# Reshaping a minibinder against Nocardia CyaB

The surface covered by this binder was a stretch of β-sheet and its adjoining loops on CyaB, a putative adenylyl cyclase from Nocardia. It offered small polar side chains, exposed backbone and charged residues to a helical minibinder of 93 residues. All structures and binding outcomes here came from prediction, and none was measured.

Target sequence, possibly one domain of the protein: MIEAEYKARLTAPDQVRAALHERATPDTVSYQDTYYDTSTGDLDRTGRELRLRTIEDRCGNRHHVLTFKDPAVDEATGSKPEFETLVTDRDGMHDIITRLGYQPNLSFTKRCENFQFTAAGRRMLATIAQVPEIDGTYLELETQAEEPDLPQAFAELRAILTELGVTPEELTTELYTDAVRHARQPSAAPSGRNG

Starting binder: MEEIEEALKELYKEAIEVAGNNEKYQQLFTFLFIAEKLAKDIDKLPKEEFEQLANNLLKRMEEAEKEYTDEKAKEIVRGIMEVAKELLKIKSQ

Here is the predicted structure of the unmutated complex.
């Protein structure tokens, strides 16, 4: 299974949020993410990610998830193969990761409203996301698909984006990790990643 | 309610300066987010449910404050607790 995903930086987030409320009641959750890499950035250099995430709801219930992402398979969207599992012992997993030679290199919080619904027989997840250090509100719209079905999955996602009023110009492949690192630089100088 | 929104904005700014890459203090953003959603939903949630969520948040923040060692982080979490207490007063009226 591959995660088919579009991400957008919303120009009208309240309108999109209202449209999503017509489809589902959201779960309000906070993600506390820690990204790991070697001291030389081996994962980042190859377009890979290793993340330990704590998901916390308004009641204080917590779940922990270990996620690994391979390099993007779709250049237009930046969608990546994703391998994910629940972790019952967050600190134990952290210890395993560090003993394997990885270290935490970025931690940040993502504020999320997760809308789950079915469209065209597919389970969809729409997430309205904000990161405190980053200006703007983002939409992540995703579903799971097998590789031969990806074109149809993306077509269905685009149909939903149109219904939500999200334009193609709002679509982005910007990584939250890059945006957070940039926001934390002294003097706020642009990183110049693509020059 | 505008006073609460302004307080939350100021607390967010202070939390950004304290948390940085520190996973422990990234928790402040979780507390701020929950407090903000309670403020937004105060008229949408039944009184009993609102009070249960707000009191649970207060308990969690009290426990976090005891474990924090950074004095600015302690000040911020106490500020969020005052917001949650004010929301409880508003809801009870």
């Amino acid at each position: 299974m591959i995660e088919a995903e579009y991400k957008a930086r919303l120009t009208a987030p309240d309108q999109v949020r209202a449209a999503l409320h017509e489809r589902a009641t959201p779960d309000t959750v906070s993600y506390q993410d820690t990204y790991y890499d070697t001291s030389t950035g081996d994962l980042d250099r190859t377009g890979r990610e290793l993340r330990l995430r704590t998901i916390e709801d308004r009641c204080g219930n917590r779940h922990h998830v270990l996620t690994f992402k391979d390099p993007a398979v779709d250049e237009a969207t930046g969608s990546k193969p994703e391998f994910e599992t629940l972790v019952t012992d967050r600190d134990g997993m952290h210890d395993i990761i560090t003993r394997l030679g990885y270290q935490p290199n970025l931690s940040f919080t993502k504020r999320c409203e997760n809308f789950q619904f079915t469209a065209a027989g597919r389970r969809m997840l729409a997430t309205i996301a904000q990161v405190p250090e980053i200006d703007g509100t983002y939409l992540e719209l995703e579903t799971q698909a097998e590789e031969p079905d990806l074109p149809q999955a993306f077509a269905e996602l685009r149909a939903i984006l149109t219904e939500l009023g999200v334009t193609p110009e709002e679509l982005t492949t910007e990584l939250y990790t890059d945006a957070v690192r940039h926001a934390r630089q002294p003097s706020a100088a642009p990183s110049g990643r693509n020059g | 309610m505008e006073e609460i929104e302004e307080a939350l904005k100021e607390l967010y700014k202070e939390a950004i300066e304290v948390a940085g890459n520190n996973e422990k203090y990234q928790q402040l953003f979780t507390f701020l987010f929950i407090a903000e959603k309670l403020a937004k939903d105060i008229d949408k949630l039944p009184k009993e449910e609102f009070e249960q969520l707000a009191n649970n948040l207060l308990k969690r923040m009290e426990e976090a404050e005891k474990e924090y060692t950074d004095e600015k982080a302690k000040e911020i979490v106490r500020g969020i607790m005052e917001v949650a207490k004010e929301l409880l007063k508003i809801k009870s009226q």

The binder's second helix lay across the sheet, with Gln26, Phe29, Thr30 and Phe33 facing target residues that included Ser30, Thr109 and Arg111. Its first helix reached the target's Pro132, and its third met the loop bearing Arg58 and Cys59. Each mutant was built on the running best, initially this design, and compared with it.

## Glutamate in place of Lys40

In our computational screen, glutamate in place of the binder's Lys40 was predicted to strengthen binding greatly. Neither side chain at this second-helix position made a steady target contact, so direct interactions did not explain the gain. Exchanging a positive charge for a negative one may have suited an arginine-rich surface, since charges act at a distance. This mutant became the running best.

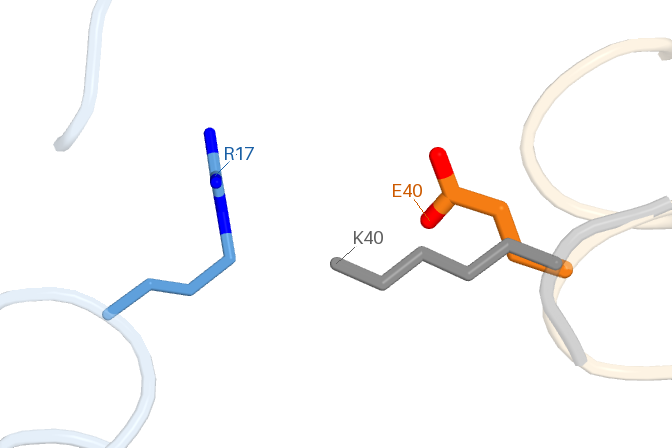
Glutamate (orange) in place of the binder's Lys40 (gray), with the target's Arg17 (blue). Dashes in these pictures mark polar contacts in a single prediction; a bond that most other predictions lack is treated as absent in the text.

## Phenylalanine in place of Tyr12

The binder was changed by putting phenylalanine in place of Tyr12, and severe impairment of predicted binding followed. In the first helix, the tyrosine had hydrogen-bonded to the target's Arg111 and packed against Arg111 and Pro132. Phenylalanine lacks the hydroxyl, and the binder adopted a different pose, with the ring against the target's Pro151 and Phe154. The hydrogen bond may have helped fix the pose in this particular sequence. Tyr12 stayed.

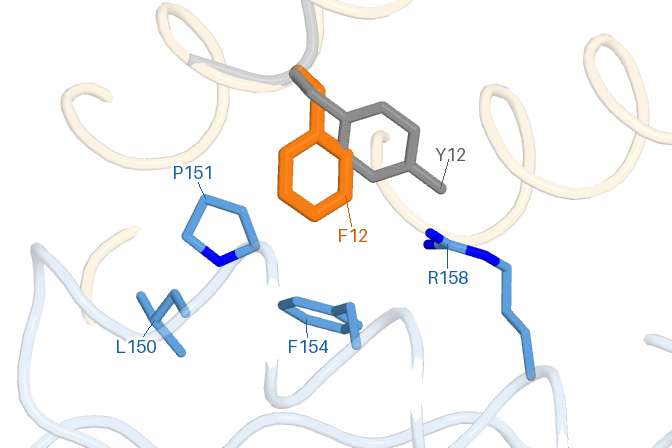
Phenylalanine in place of Tyr12, binders superposed, with the target's Leu150, Pro151, Phe154 and Arg158.

## Glutamine in place of Phe29

Introduced into the running best, glutamine in place of Phe29 produced a loss in predicted binding. The phenylalanine had rested on the target's Thr109 and Pro132, whereas glutamine reached only Thr109. Aromatic rings pack well against proline, and a flexible, polar amide was probably a poor substitute. Phe29 was retained.

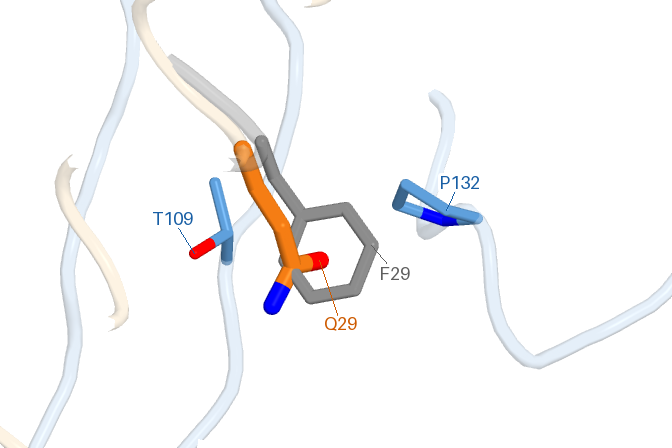
Glutamine in place of Phe29, with the target's Thr109 and Pro132.

## Phenylalanine in place of Tyr12, valine in place of Ala54, leucine in place of Met61

What phenylalanine in place of Tyr12, valine in place of Ala54 and leucine in place of Met61 did to predicted binding was weaken it sharply. Phe12 again left the target's Arg111 and Pro132 for Pro151 and Phe154 in a different pose. The two third-helix positions had no lasting target contact before or after. Phe12 alone had behaved similarly, so its companions apparently offered no rescue, and the mutant was dropped.

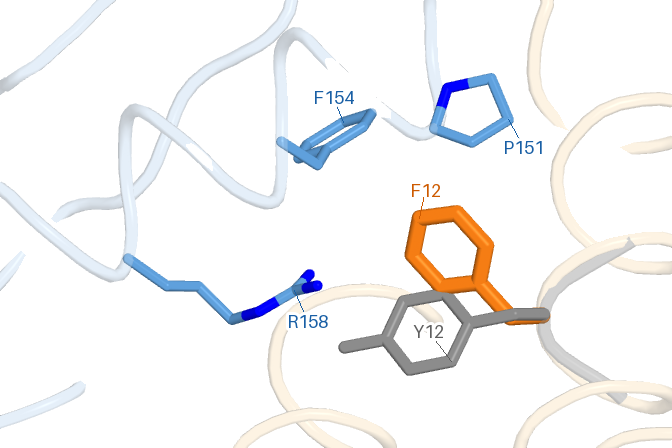
Phenylalanine in place of Tyr12, binders superposed, with the target's Pro151, Phe154 and Arg158.

## Histidine in place of Tyr12, glutamine in place of Phe29 and Arg60

Here histidine in place of Tyr12 and glutamine in place of both Phe29 and Arg60 were examined. Predicted binding was greatly diminished, and the binder could not be placed reliably. Both aromatic residues that had covered the target's Pro132 were replaced. So was the third-helix arginine that had formed a salt bridge with the target's Glu56, albeit close to the like charge of Arg62. Gln29 had been unfavorable alone, but each mutation's share was unknown. None was kept.

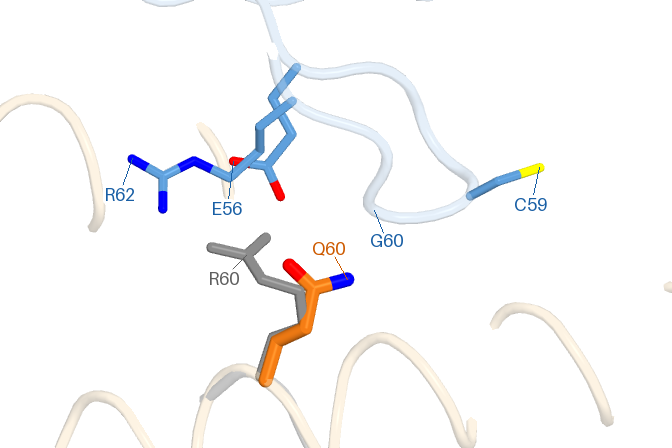
Glutamine in place of Arg60, binders superposed, with the target's Glu56, Cys59, Gly60 and Arg62.

## Phenylalanine in place of Tyr12, proline in place of Gln27

In our computational screen, phenylalanine in place of Tyr12 with proline in place of Gln27 was predicted to strengthen binding. This time Phe12 stayed against the target's Arg111 and Pro132, without the hydrogen bond. Pro27 packed against the target's Gln32, which the glutamine had only grazed, while the binder's Phe33 lost contact with Val29.

Only Pro27 distinguished this mutant from the one with Phe12 alone, so the proline accounted for that difference. Proline is often tolerated near the start of a helix, and here it may have stiffened the second helix enough to make the hydroxyl dispensable. Both mutations entered the running best.

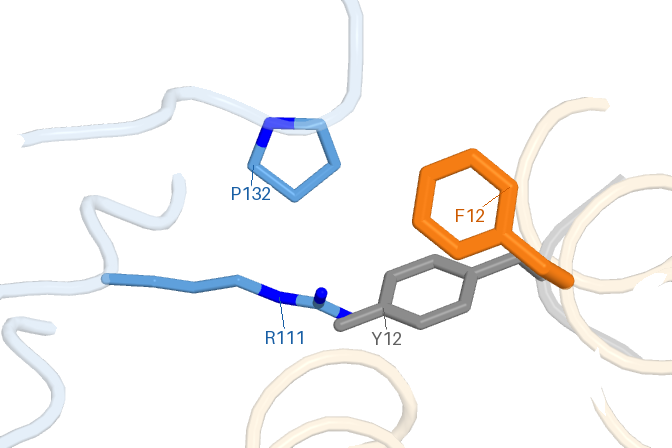
Phenylalanine in place of Tyr12, with the target's Arg111 and Pro132.

## Valine in place of Pro27, leucine in place of Phe33, asparagine in place of Asp41

The binder was changed by putting valine in place of Pro27, leucine in place of Phe33 and asparagine in place of Asp41. Severe impairment was predicted, with no dependable pose. These second-helix mutations removed the proline against the target's Gln32, the ring against Thr28 and Arg111, and a charge paired with Arg58. Any of those losses could have mattered, and the mutant was discarded.

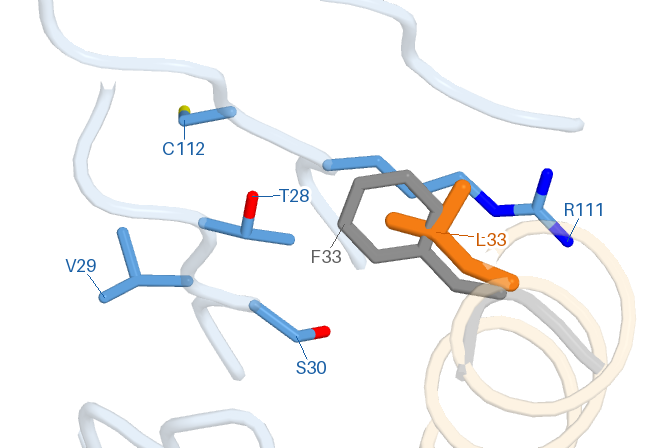
Leucine in place of Phe33, binders superposed, with the target's Thr28, Val29, Ser30, Arg111 and Cys112.

## Threonine in place of Ile16, glutamate in place of Lys37, leucine in place of Ile90

Introduced into the running best, threonine in place of Ile16, glutamate in place of Lys37 and leucine in place of Ile90 produced essentially no net change in predicted binding. Lys37 had touched the target's Thr28 and paired with Glu113, but lay near the positive Arg17. Glu37 formed salt bridges with Arg58 and Arg111 instead. The smaller Thr16 kept the target's Glu133 but lost Pro132, and position 90 stayed off the interface.

The pose also shifted: the binder's Gly20 and Asn21 gained contacts, while its Glu23 lost the target's Ser107 and Arg184. Gains and losses may have cancelled, and the running best stood.

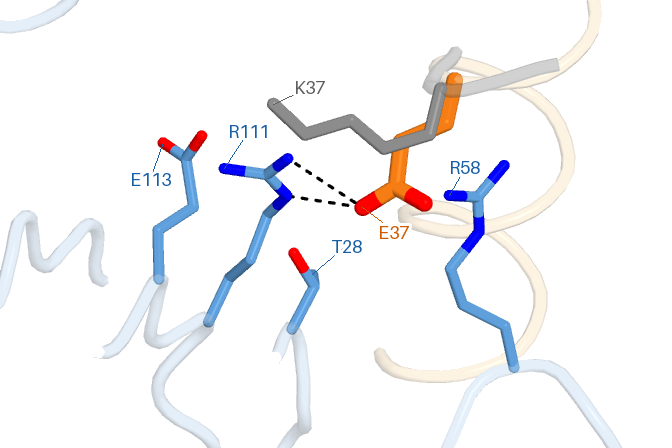
Glutamate in place of Lys37, with the target's Thr28, Arg58, Arg111 and Glu113.

## Tyrosine in place of Phe33, phenylalanine in place of Asp41, alanine in place of Leu45

What tyrosine in place of Phe33, phenylalanine in place of Asp41 and alanine in place of Leu45 did to predicted binding was weaken it. The binder took another pose, in which residue 33 exchanged the target's Thr28 and Arg111 for Tyr6, Arg158, Leu161 and Leu171. Asp41's salt bridge to the target's Arg58 vanished, as did a faint contact from Leu45 in the following loop. The added hydroxyl may have fitted the original site poorly, but it was not tested alone. Nothing was carried forward.

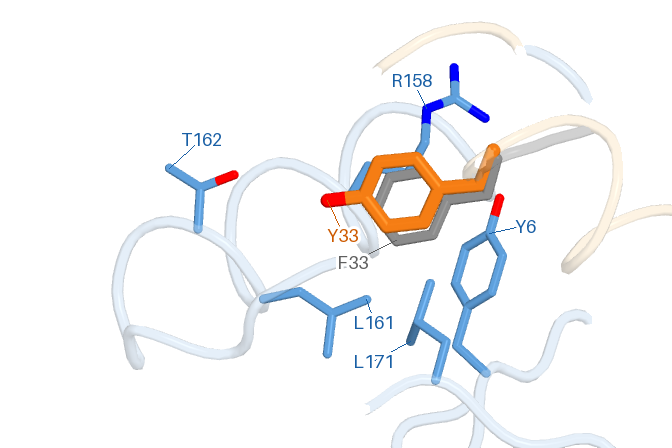
Tyrosine in place of Phe33, binders superposed, with the target's Tyr6, Arg158, Leu161, Thr162 and Leu171.

## Tyrosine in place of Phe12 and Leu32, isoleucine in place of Thr30

Here tyrosine in place of both Phe12 and Leu32 and isoleucine in place of Thr30 were examined. Predicted binding fell steeply, and the binder's placement became uncertain. Thr30 had hydrogen-bonded to the target's Ser30 and Gln32, which an isoleucine side chain cannot do. Leu32 had only brushed the target's Arg111, and a larger ring there might have crowded the interface. Tyr12 had been accommodated earlier, making the other two likelier causes. The mutant was set aside.

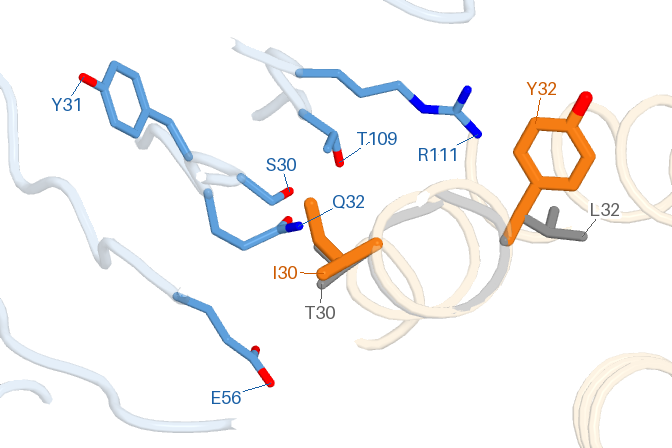
Isoleucine in place of Thr30 and tyrosine in place of Leu32, binders superposed, with the target's Ser30, Gln32, Glu56, Thr109 and Arg111.

## Glutamine in place of Lys13, threonine in place of Glu36

In our computational screen, glutamine in place of Lys13 with threonine in place of Glu36 was predicted to weaken binding greatly. No trustworthy pose emerged. Lys13 had made no steady target contact, whereas Glu36 had formed a salt bridge with the target's Arg111. Threonine is short, neutral and less suited to helices, making it the more obvious suspect, though the pair was not separated. Neither was retained.

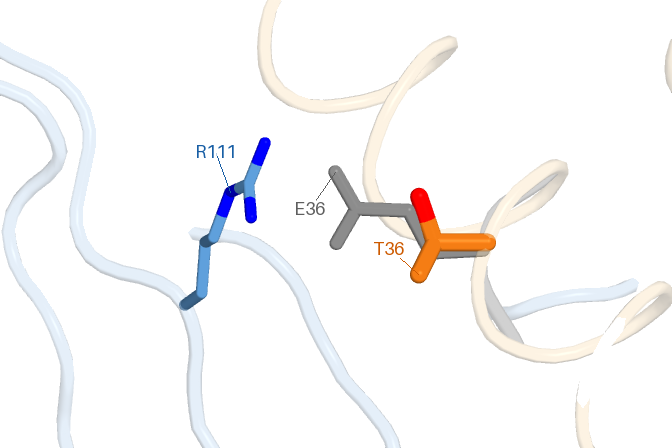
Threonine in place of Glu36, binders superposed, with the target's Arg111.

## Asparagine in place of Gln26, methionine in place of Leu32

The binder was changed by putting asparagine in place of Gln26 and methionine in place of Leu32, and a large impairment of predicted binding followed. Gln26's side chain had hydrogen-bonded to the target's Glu133 and to both the backbone and side chain of Thr109. Asparagine, one carbon shorter, turned to the target's Gln32 and the backbone of Asp33, keeping only its own backbone bond to Thr109 and its packing against Phe108.

Met32 made no steady contact, and the binder's Glu23 lost its hold on the target's Ser107 and Arg184 as Asn21 gained backbone bonds. Glutamine's reach probably mattered, although it was not isolated. The running best remained.

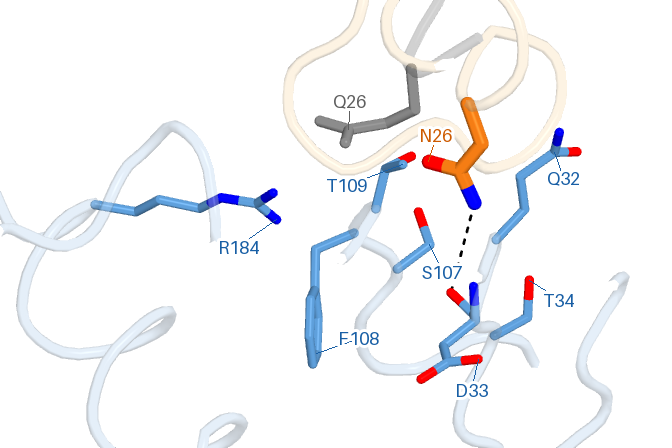
Asparagine in place of Gln26, with the target's Gln32, Asp33, Ser107, Phe108 and Thr109.

## Lysine in place of Glu6, glutamate in place of Lys37, alanine in place of Val77

Introduced into the running best, lysine in place of Glu6, glutamate in place of Lys37 and alanine in place of Val77 produced a gain in predicted binding. Position 37 left the target's Thr28 and Glu113 to pair with Arg58, and no longer held a positive charge near Arg17. The binder's Phe33 traded Thr28 for Lys110 and Pro132, and its Glu23 gained Leu106. Its Glu36 lost the bridge to Arg111, and Ile16 lost Glu133.

Positions 6 and 77 did not steadily touch the target. The charge reversal at 37 was a plausible contributor, but it had also appeared in a mutant with no predicted gain, so it could not take sole credit. All three were carried forward.

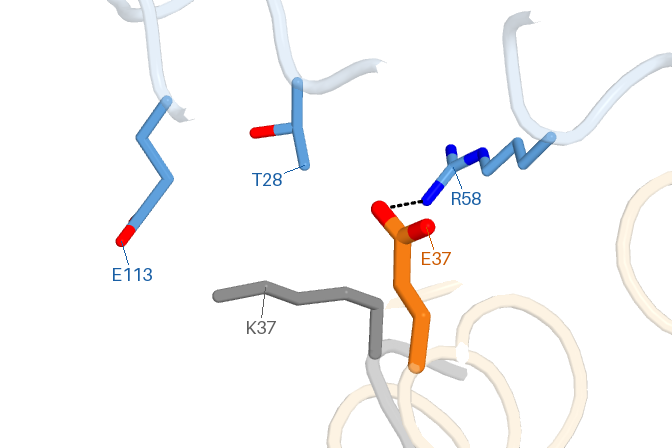
Glutamate in place of Lys37, with the target's Thr28, Arg58 and Glu113.

## Leucine in place of Asp41

What leucine in place of Asp41 did to predicted binding was leave it about as it was. The salt bridge to the target's Arg58 gave way to packing against that arginine, and the binder's Leu45 lost its contact there. Arginine's hydrocarbon stem can support a nonpolar neighbor, and nearby Glu37 may have supplied enough countercharge. Asp41 stayed.

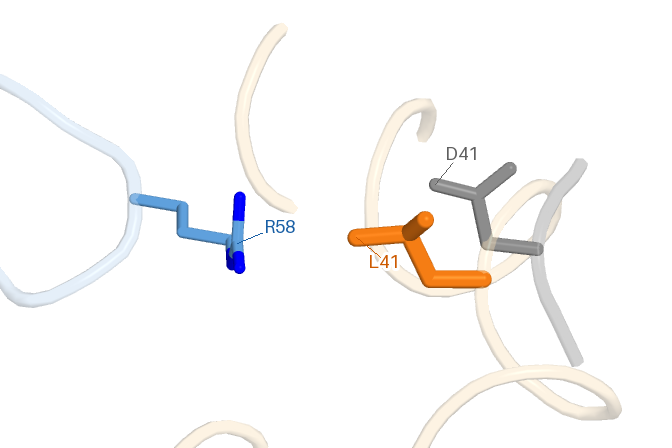
Leucine in place of Asp41, with the target's Arg58.

## Aspartate in place of Glu37

Here aspartate in place of Glu37 was examined, and predicted binding was essentially unaffected. The shorter acid formed a salt bridge with the target's Arg111 instead of Arg58, and the binder's Leu45 also lost Arg58. With an arginine on either side, one pairing apparently substituted for the other. Glu37 was kept.

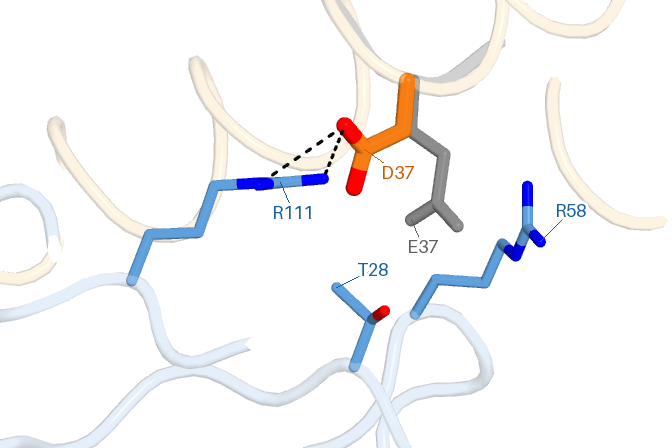
Aspartate in place of Glu37, with the target's Thr28, Arg58 and Arg111.

## The resulting design

The best design overall carried Lys6, Phe12, Pro27, Glu37, Glu40 and Ala77. It was predicted to bind far better than the starting binder, with a confidently modelled interface.

Final binder: MEEIEKALKELFKEAIEVAGNNEKYQPLFTFLFIAEELAEDIDKLPKEEFEQLANNLLKRMEEAEKEYTDEKAKEIARGIMEVAKELLKIKSQ

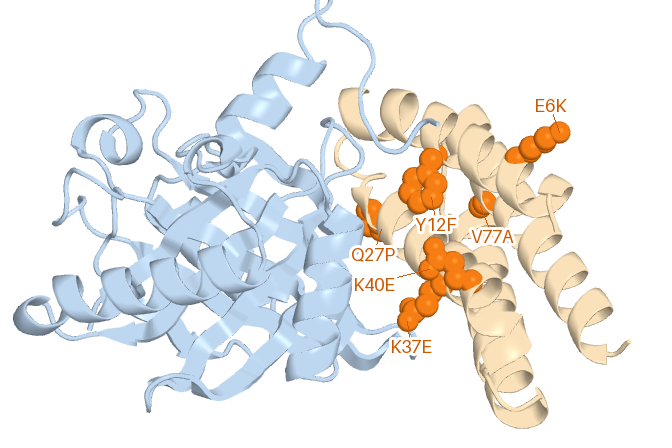
The final complex, with the target pale blue, the binder pale orange and side chains that differ from the start as orange spheres.

## What the predictions favor on this surface

The predictions favored nonpolar cover for the target's Pro132, supplied by the binder's Phe12, Ile16, Phe29 and Phe33. Phe12 was favored only alongside Pro27, and without that proline tyrosine was preferred. On the sheet, the favored designs kept a long amide at binder position 26 for the target's Thr109 and Glu133, and a small hydroxyl at 30 for Ser30 and Gln32. At the edges, the binder's Glu23 paired with the target's Arg184, and its Arg60 with Glu56.

Acidic side chains suited the end of the second helix. Glu40 gave the clearest predicted gain from a single mutation, despite lacking a steady contact. The binder's Glu36 finally paired with the target's Arg193, while Glu37, Asp41 and Glu49 surrounded Arg58. There was some latitude here, as aspartate at 37 and leucine at 41 were each tolerated.

The predictions argued against lysine at 40, glutamine at 29 and removing the hydroxyl at 12 without Pro27. Shortening Gln26, making Thr30 nonpolar, replacing Phe33 and neutralizing Glu36 also looked risky, although each was tested only with other mutations.